Interviewer: The target is a type II toxin-antitoxin system RelE/ParE family toxin from Azospirillaceae.

Target sequence: MIRQLSFSPDALTEIENAQDWYESFSGNVGARFITAYEKLLTRIASHPQHFPILYSNIHRARIHGFPYFFLFRPTDHIIQILAFFHTSQDPARWHGPRFGSS

Starting nanobody, numbered sequentially: QVQLQESGGGLVQPGGSLRLSCAASGSFHIVINLGWYRQDPGKGRELVALIQLAAPTEYAGSVKGRFTISRDNAKNTVYLEMSSLKPEDTAVYYCNAVKLTSREGRLDFWGQGTQVTVSS

Computed backbone of the complex, before any changes:
């Protein structure tokens, strides 16, 4: 069963910024980055339980070949894509209102 | 701003083949749908083929097995390979892209269309 993806505005901004950076570096790298995150999103939609729980019901999924990962929350029919972070960013950012932990 | 430009339309005989191209200009961040639609005069646009983010590619029943949609991210281009063309495939074919943005939400973009005529 493939669930519909829902993106938080924060996650969209983070994806946009990362994609802009790779495209400014090289068009070919930008295209590979898009392909990589789209493949990962397909896997998340198809098999969300294949990705480890970080805490509560928040899962972490790393992009193959790039130092980025999604944080997401699966629900009955929707998978909420909550964040898109670089692996070197401060782990404190993995908590906060968008994750339901205030 | 995203602009879409179709090419590859024309006149072909029944049983013939065509390849439509849709080149996108501008930055595509999160593309959730890329598709081809077609329209007869006086009728609404109908879906032909659709690539979806994290969902299966869809085809209209009337073209399944004969048409193939594909994309090339490096060229920012979507293709429709059409084979075994029939007179019923005569229409204006439109490229459509839907992207999801942080500031404006869901945005739809359409090309100007390209005429495909299948005539015996």
């Amino acid at each position: 069963m493939i669930r519909q993806l829902s993106f938080s505005p924060d996650a969209l901004t983070e994806i946009e910024n990362a994609q802009d950076w790779y495209e400014s570096f090289s068009g070919n790298v930008g295209a590979r980055f898009i392909t990589a995150y789209e493949k990962l999103l397909t896997r998340i939609a198809s098999h969300p339980q294949h990705f480890p729980i970080l805490y509560s019901n928040i899962h972490r999924a790393r992009i193959h070949g790039f130092p980025y990962f999604f944080l997401f929350r699966p629900t009955d029919h929707i998978i909420q894509i909550l964040a898109f972070f670089h692996t070197s960013q401060d782990p404190a950012r993995w908590h906060g209102p968008r994750f339901g932990s205030s | 701003q995203v602009q879409l430009q179709e090419s590859g339309g024309g006149l072909v005989q029944p049983g013939g083949s065509l390849r439509l191209s849709c080149a996108a200009s501008g930055s595509f961040h999160i593309v959730i749908n890329l598709g081809w639609y077609r329209q007869d005069p006086g009728k609404g646009r109908e879906l032909v083929a659709l690539i979806q983010l994290a969902a299966p590619t869809e085809y209209a029943g009337s073209v399944k097995g004969r048409f193939t949609i594909s994309r090339d991210n490096a060229k920012n281009t979507v293709y429709l390979e059409m084979s075994s063309l029939k007179p019923e495939d005569t229409a204006v074919y439109y490229c459509n892209a839907v992207k999801l943005t942080s500031r404006e939400g869901r945005l739809d973009f359409w090309g100007q269309g390209t005429q495909v005529t299948v005539s015996s």

Designer: All structures and binding effects here are computed, and however plausible, none is measured.

Interviewer: Take the nanobody substitutions S27Y and A54M. Ser27 in CDR1 hydrogen-bonds to target Glu23, and Ala54 in CDR2 touches target Leu5. What happens?

Designer: Computed binding goes down. Met54 adds contact with target Gln4, but Tyr27 merely rests against Glu23, and nanobody Leu53 loses target Phe7. The added bulk may not repay those losses.

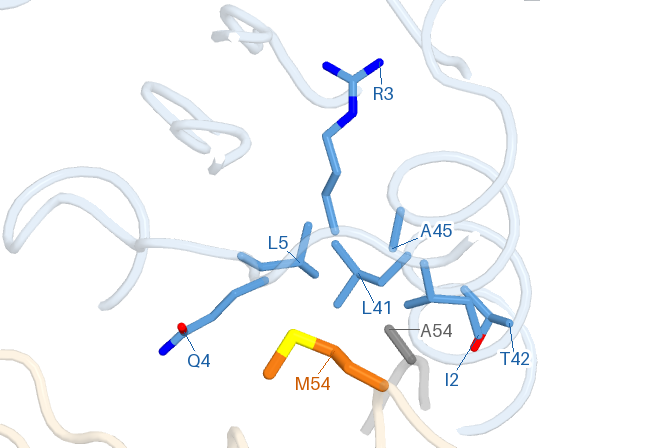
A54M near target Gln4 and Leu5, with the old side chain gray, the new one orange and target residues blue. The close-ups each come from a single predicted structure, whose polar contacts are dashed; a bond that most other predictions lack is treated as absent in the text.

Interviewer: What about H29Y, L53A, L100V and S102D? His29 hydrogen-bonds to target Asp20 and Tyr37, and Leu53 contacts target Phe7, Glu38 and Leu41. In CDR3, Leu100 covers target Phe7 and Leu12, while Ser102 hydrogen-bonds to target Thr13 and Glu16.

Designer: Predicted binding is greatly reduced, and no reliable pose emerges. Shortening both leucines probably sacrifices hydrophobic contact, while Glu16 could repel Asp102.

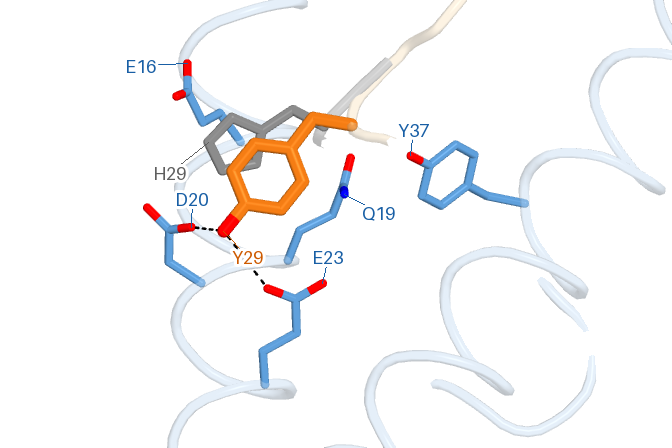
H29Y near target Glu16, Gln19 and Asp20.

Interviewer: And I30W, V31I, L53D and S102Y? Besides Leu53 and Ser102, these replace Ile30, against target Leu12 and Ile15, and Val31, which grazes target Glu38.

Designer: This design underperforms badly in silico, with no dependable placement. The aromatic rings may crowd the interface, and Asp53 would bring charge to a largely nonpolar patch.

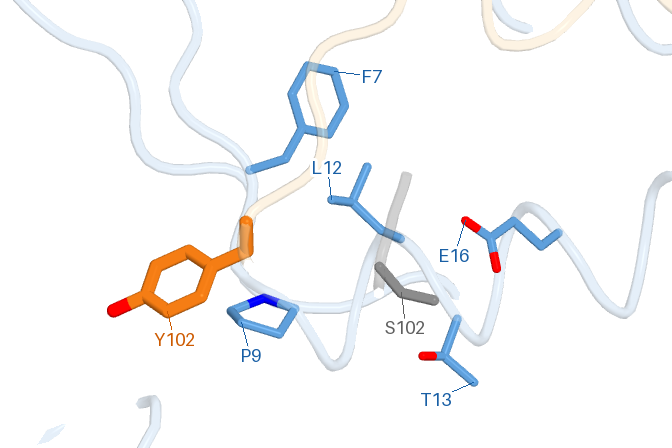
S102Y laid onto the earlier pose, near target Thr13 and Glu16.

Interviewer: Suppose we try H29V, I30A, L53R and S102R, again replacing residues that contact target Asp20, Ile15, Phe7 and Glu16, respectively.

Designer: Computed binding falls steeply, and the pose is uncertain. Arginine might seem suited to the nearby target glutamates, but this combination probably surrenders too much packing and hydrogen bonding.

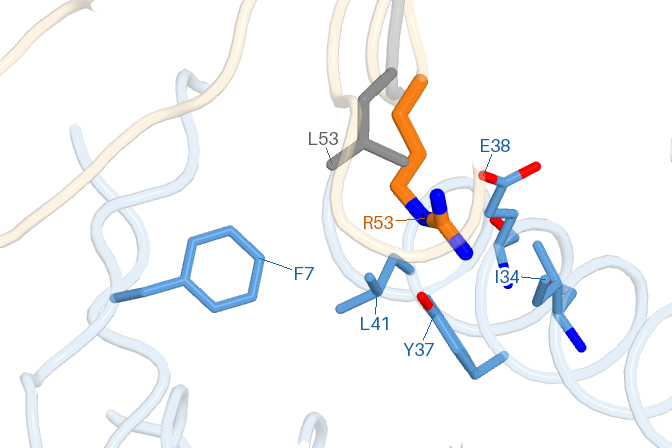
L53R laid onto the earlier pose, near target Phe7, Glu38 and Leu41.

Interviewer: How about F28I, V98K, S102T and R103G? Phe28's backbone hydrogen-bonds to target Gln19, and Ser102 to target Thr13 and Glu16. Val98 and Arg103 lack steady target contacts.

Designer: They are predicted to weaken binding sharply, leaving no trustworthy pose. Altered loop shape is one possibility, but no single substitution can be blamed.

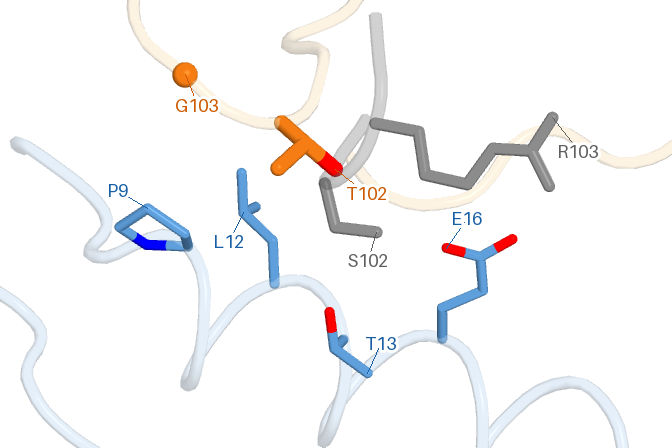
S102T and R103G near target Thr13 and Glu16.

Interviewer: What do L53F and L100P do? Both leucines touch target Phe7.

Designer: Together they are predicted to be very harmful. Phe53 contacts target Leu5, Leu41 and Thr42 but leaves Phe7, while Pro100 keeps Phe7 and loses target Leu12. Nanobody Ile30 loses Leu12 too, suggesting that shape matters alongside hydrophobicity.

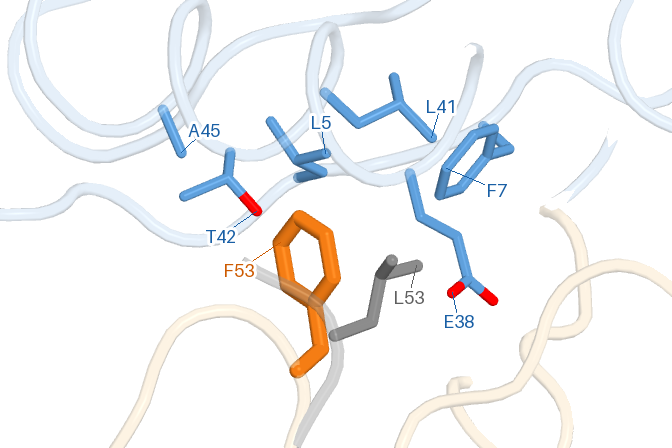
L53F near target Leu5, Phe7, Leu41 and Thr42.

Interviewer: Consider F28V, H29F, I30F and L100S. The old residues meet target Gln19, Asp20, Ile15 and Phe7, respectively.

Designer: Predicted binding is much reduced, and the nanobody cannot be placed reliably. Phe29 has no side-chain donor for Asp20, and Ser100 probably leaves hydrophobic surface uncovered.

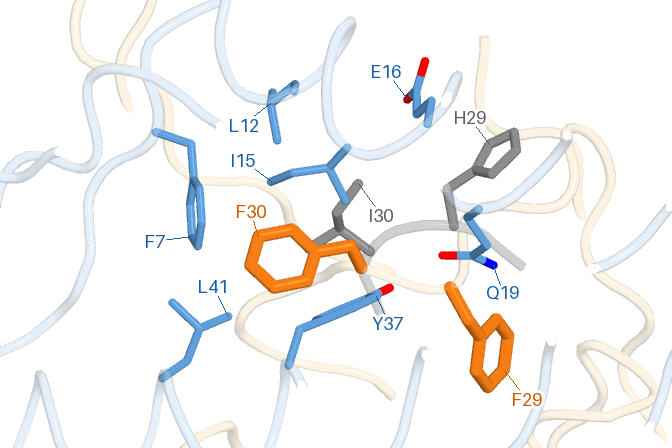
I30F and H29F near target Leu12, Ile15 and Glu16.

Interviewer: What of F28S, H29L, I30A and S102D, replacing residues that contact target Gln19, Asp20, Ile15 and Glu16?

Designer: Computed binding goes far down, without a credible pose. Leucine cannot reproduce histidine's side-chain hydrogen bond, alanine offers less packing, and aspartate would face a like charge. Any could contribute.

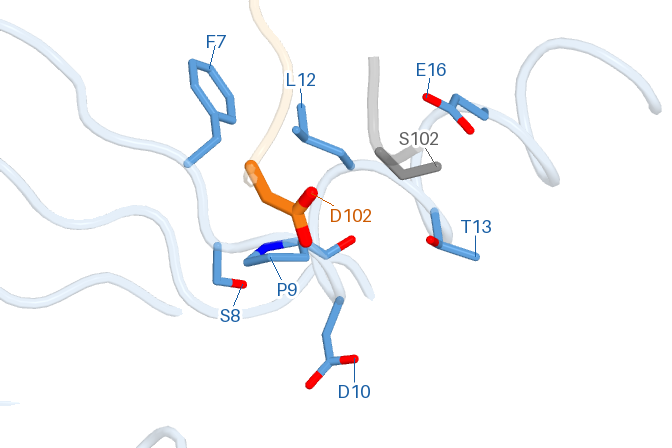
S102D laid onto the earlier pose, near target Thr13 and Glu16.

Interviewer: Now take S27R, F28Y, I30G and L100M. Ser27 and Phe28 hydrogen-bond to target Glu23 and Gln19, while Ile30 and Leu100 share target Leu12.

Designer: The design underperforms heavily in silico. Arg27 forms salt bridges with target Glu16 and Asp20, and Gly30's backbone bonds to target Tyr37. However, Tyr28 loses Gln19, Met100 loses target Phe7, and glycine has no side chain to pack. The new polar contacts apparently cannot compensate.

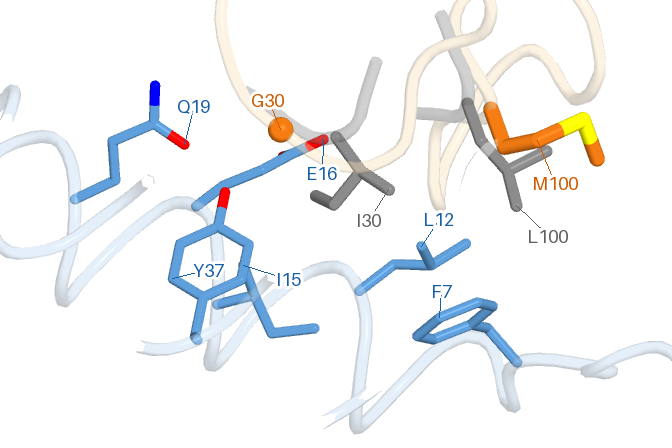
I30G and L100M near target Phe7, Leu12 and Ile15.

Interviewer: And N33S with T101S? Asn33 has no steady target contact, and Thr101 only brushes target Leu12 and Glu16.

Designer: Predicted binding is improved, making this the best design so far, and both substitutions carry forward. Each serine contacts as little as its predecessor, so the contacts don't explain the gain.

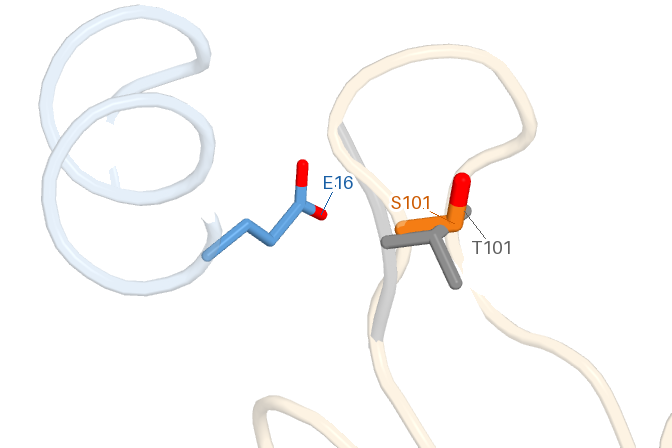
T101S near target Glu16.

Interviewer: From there, what about L53R and S102D? Leu53 now contacts target Leu5, Phe7, Glu38 and Leu41, and Ser102 still hydrogen-bonds to target Thr13 and Glu16.

Designer: The pair is predicted to weaken binding severely, and no convincing pose remains. Both charges look ill placed, one among hydrophobic residues and the other beside a glutamate.

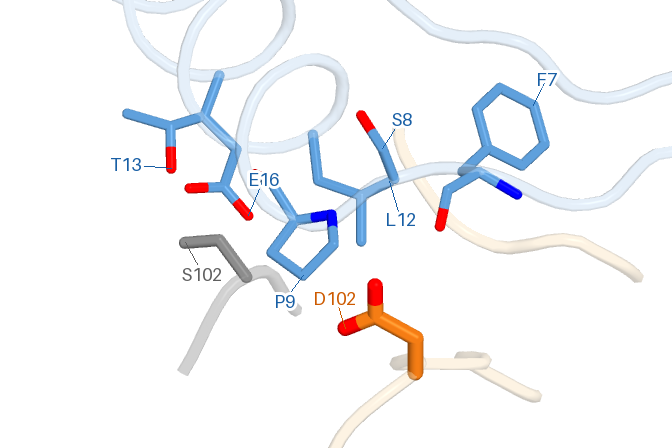
S102D laid onto the earlier pose, near target Thr13 and Glu16.

Interviewer: How do L100I and S102T fare? Leu100 covers target Phe7 and Leu12, and Ser102 supplies those hydrogen bonds.

Designer: Computed binding drops sharply. Ile100 loses Phe7, and Thr102 touches target Pro9, Leu12 and Thr13 but loses the hydrogen bonds. Both new side chains branch next to the backbone, which may spoil this loop's fit.

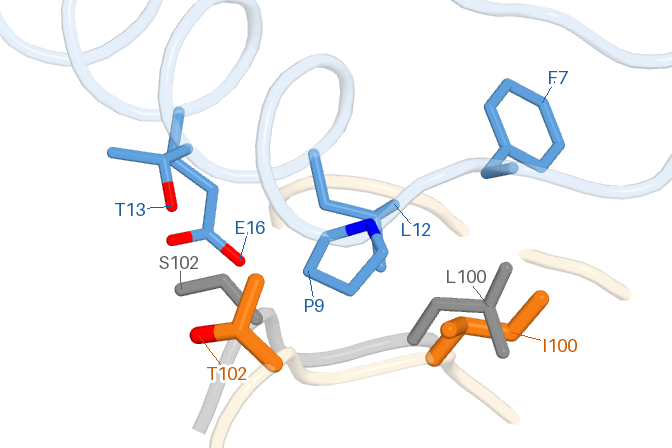
S102T and L100I near target Phe7, Leu12 and Glu16.

Interviewer: What about F28L, H29Y, L107Q and D108S? Phe28 bonds to target Gln19 and His29 to target Asp20 and Tyr37. CDR3's Leu107 and Asp108 lack steady target contacts.

Designer: This outperforms the best design so far in silico, and all four are kept. Tyr29 preserves both hydrogen bonds, and nanobody Ile30 gains Tyr37 while losing target Leu12. Yet the bonds to target Gln19, Glu23 and Thr13 disappear, so the contacts leave the improvement largely unexplained.

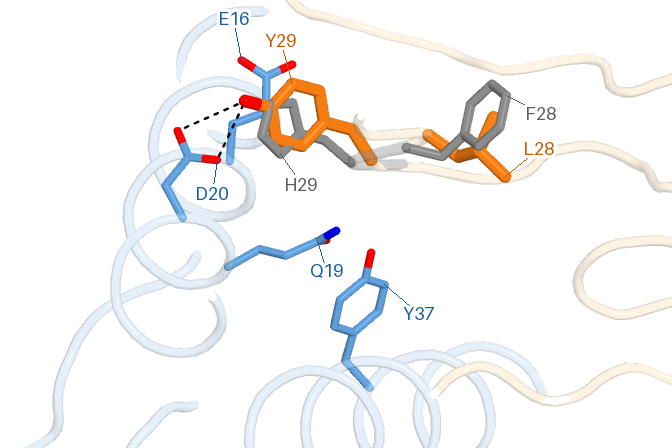
H29Y and F28L near target Gln19, Asp20 and Tyr37.

Interviewer: Then consider Y29D, L53I, P56A and S101D. Tyr29 bonds to target Asp20, and Leu53 covers target Leu5, Phe7 and Leu41. Pro56 grazes target Ile2, and Ser101 target Leu12 and Glu16.

Designer: Predicted binding is drastically reduced, with no reliable pose. Both aspartates would approach the acidic helix carrying Glu16 and Asp20, so repulsion is plausible.

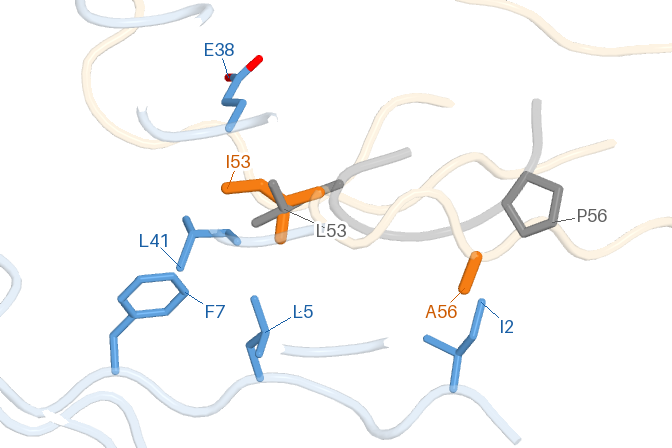
L53I and P56A near target Ile2, Leu5 and Phe7.

Interviewer: What happens with I30M, I32L, K99Q and R106E? Ile30 now touches target Phe7, Ile15 and Tyr37. The others have no steady target contacts.

Designer: Computed binding goes up, and all four enter the best design so far. Met30 keeps those contacts and reaches target Leu41. The bonds to target Glu23 and Gln19 return, though Tyr29's backbone bond to Tyr37 goes. Flexible methionine may fill the hydrophobic patch better, but its contribution isn't isolated.

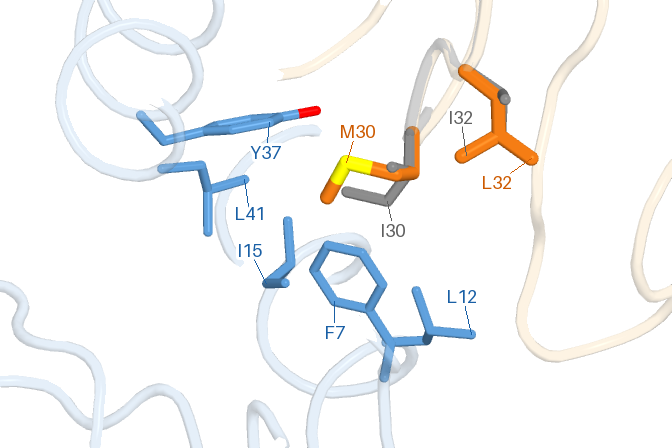
I30M and I32L near target Phe7, Ile15, Tyr37 and Leu41.

Interviewer: And S27N, Y29R, A54N and S102M? Ser27, Tyr29 and Ser102 hydrogen-bond to target Glu23, Asp20 and Glu16, while Ala54 lightly touches target Leu5 and its surroundings.

Designer: The set is predicted to be harmful. Arg29 forms a salt bridge with Asp20, and Asn54 bonds to target Arg3's backbone. But Asn27 scarcely reaches Glu23, and Met102 holds Glu16 only through its backbone. Losing the serine hydroxyls may outweigh the gains.

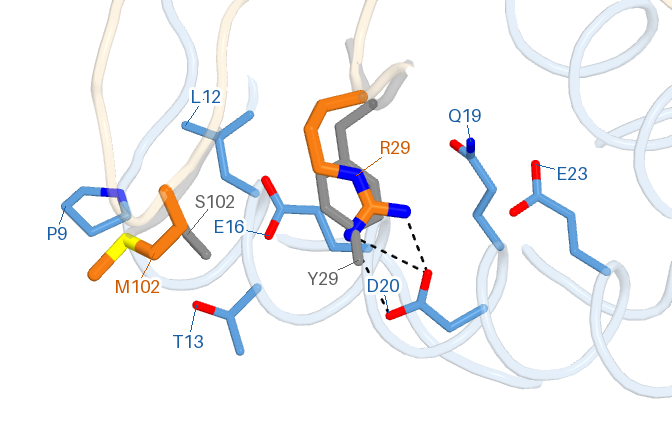
Y29R and S102M near target Glu16 and Asp20.

Interviewer: What about the reversions Y29H and S101T? Tyr29 contacts target Glu16 and Asp20, and Ser101 skims target Leu12 and Glu16.

Designer: Predicted binding is essentially unchanged, so the best design so far stays. His29 also hydrogen-bonds to Asp20, and Thr101 remains peripheral. This suggests the earlier gains owe more to the substitutions accompanying H29Y and T101S.

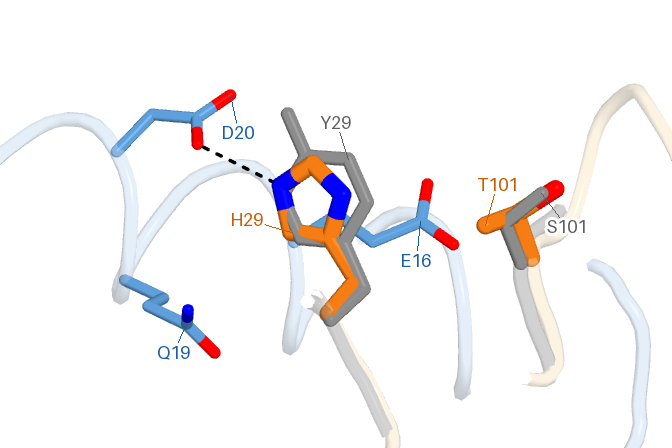
Y29H and S101T near target Glu16, Gln19 and Asp20.

Interviewer: Which design is best overall?

Designer: The one carrying F28L, H29Y, I30M, I32L, N33S, K99Q, T101S, R106E, L107Q and D108S. Its predicted binding far exceeds the starting nanobody's, with a confidently modelled interface.

Its sequence is: QVQLQESGGGLVQPGGSLRLSCAASGSLYMVLSLGWYRQDPGKGRELVALIQLAAPTEYAGSVKGRFTISRDNAKNTVYLEMSSLKPEDTAVYYCNAVQLSSREGEQSFWGQGTQVTVSS

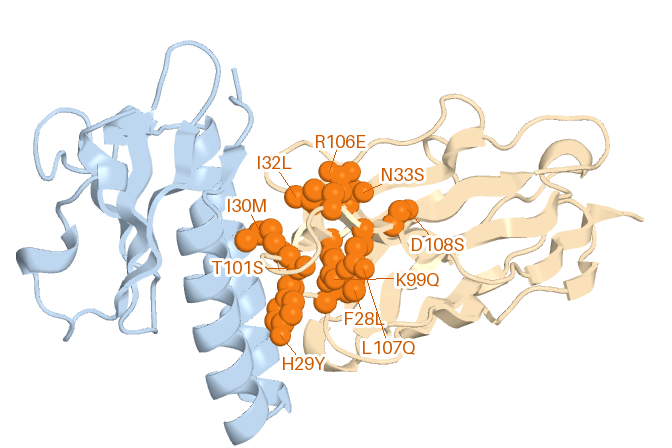
The final complex, target pale blue and nanobody pale orange, with substituted side chains as orange spheres.

Interviewer: What does this target want from a binder?

Designer: The predictions favor aliphatic side chains over target Leu5, Phe7, Leu12, Ile15, Tyr37 and Leu41, supplied by nanobody Met30, Leu53 and Leu100. Along the acidic helix they favor hydrogen-bond donors: nanobody Ser27 for target Glu23, tyrosine or histidine at 29 for Asp20, and Ser102 for Glu16. The nanobody framework contributes too, with Arg71 pairing with target Glu38 and Asn73 bonding to target Thr35.

Substitutions always come in groups, so individual preferences are inferences. Still, every design replacing Leu53, Leu100 or Ser102 has weaker predicted binding, even with similar side chains. The predictions also disfavor tiny or aromatic residues at nanobody position 30, aspartates facing the acidic helix, and salt bridges gained at the expense of existing packing and hydrogen bonds.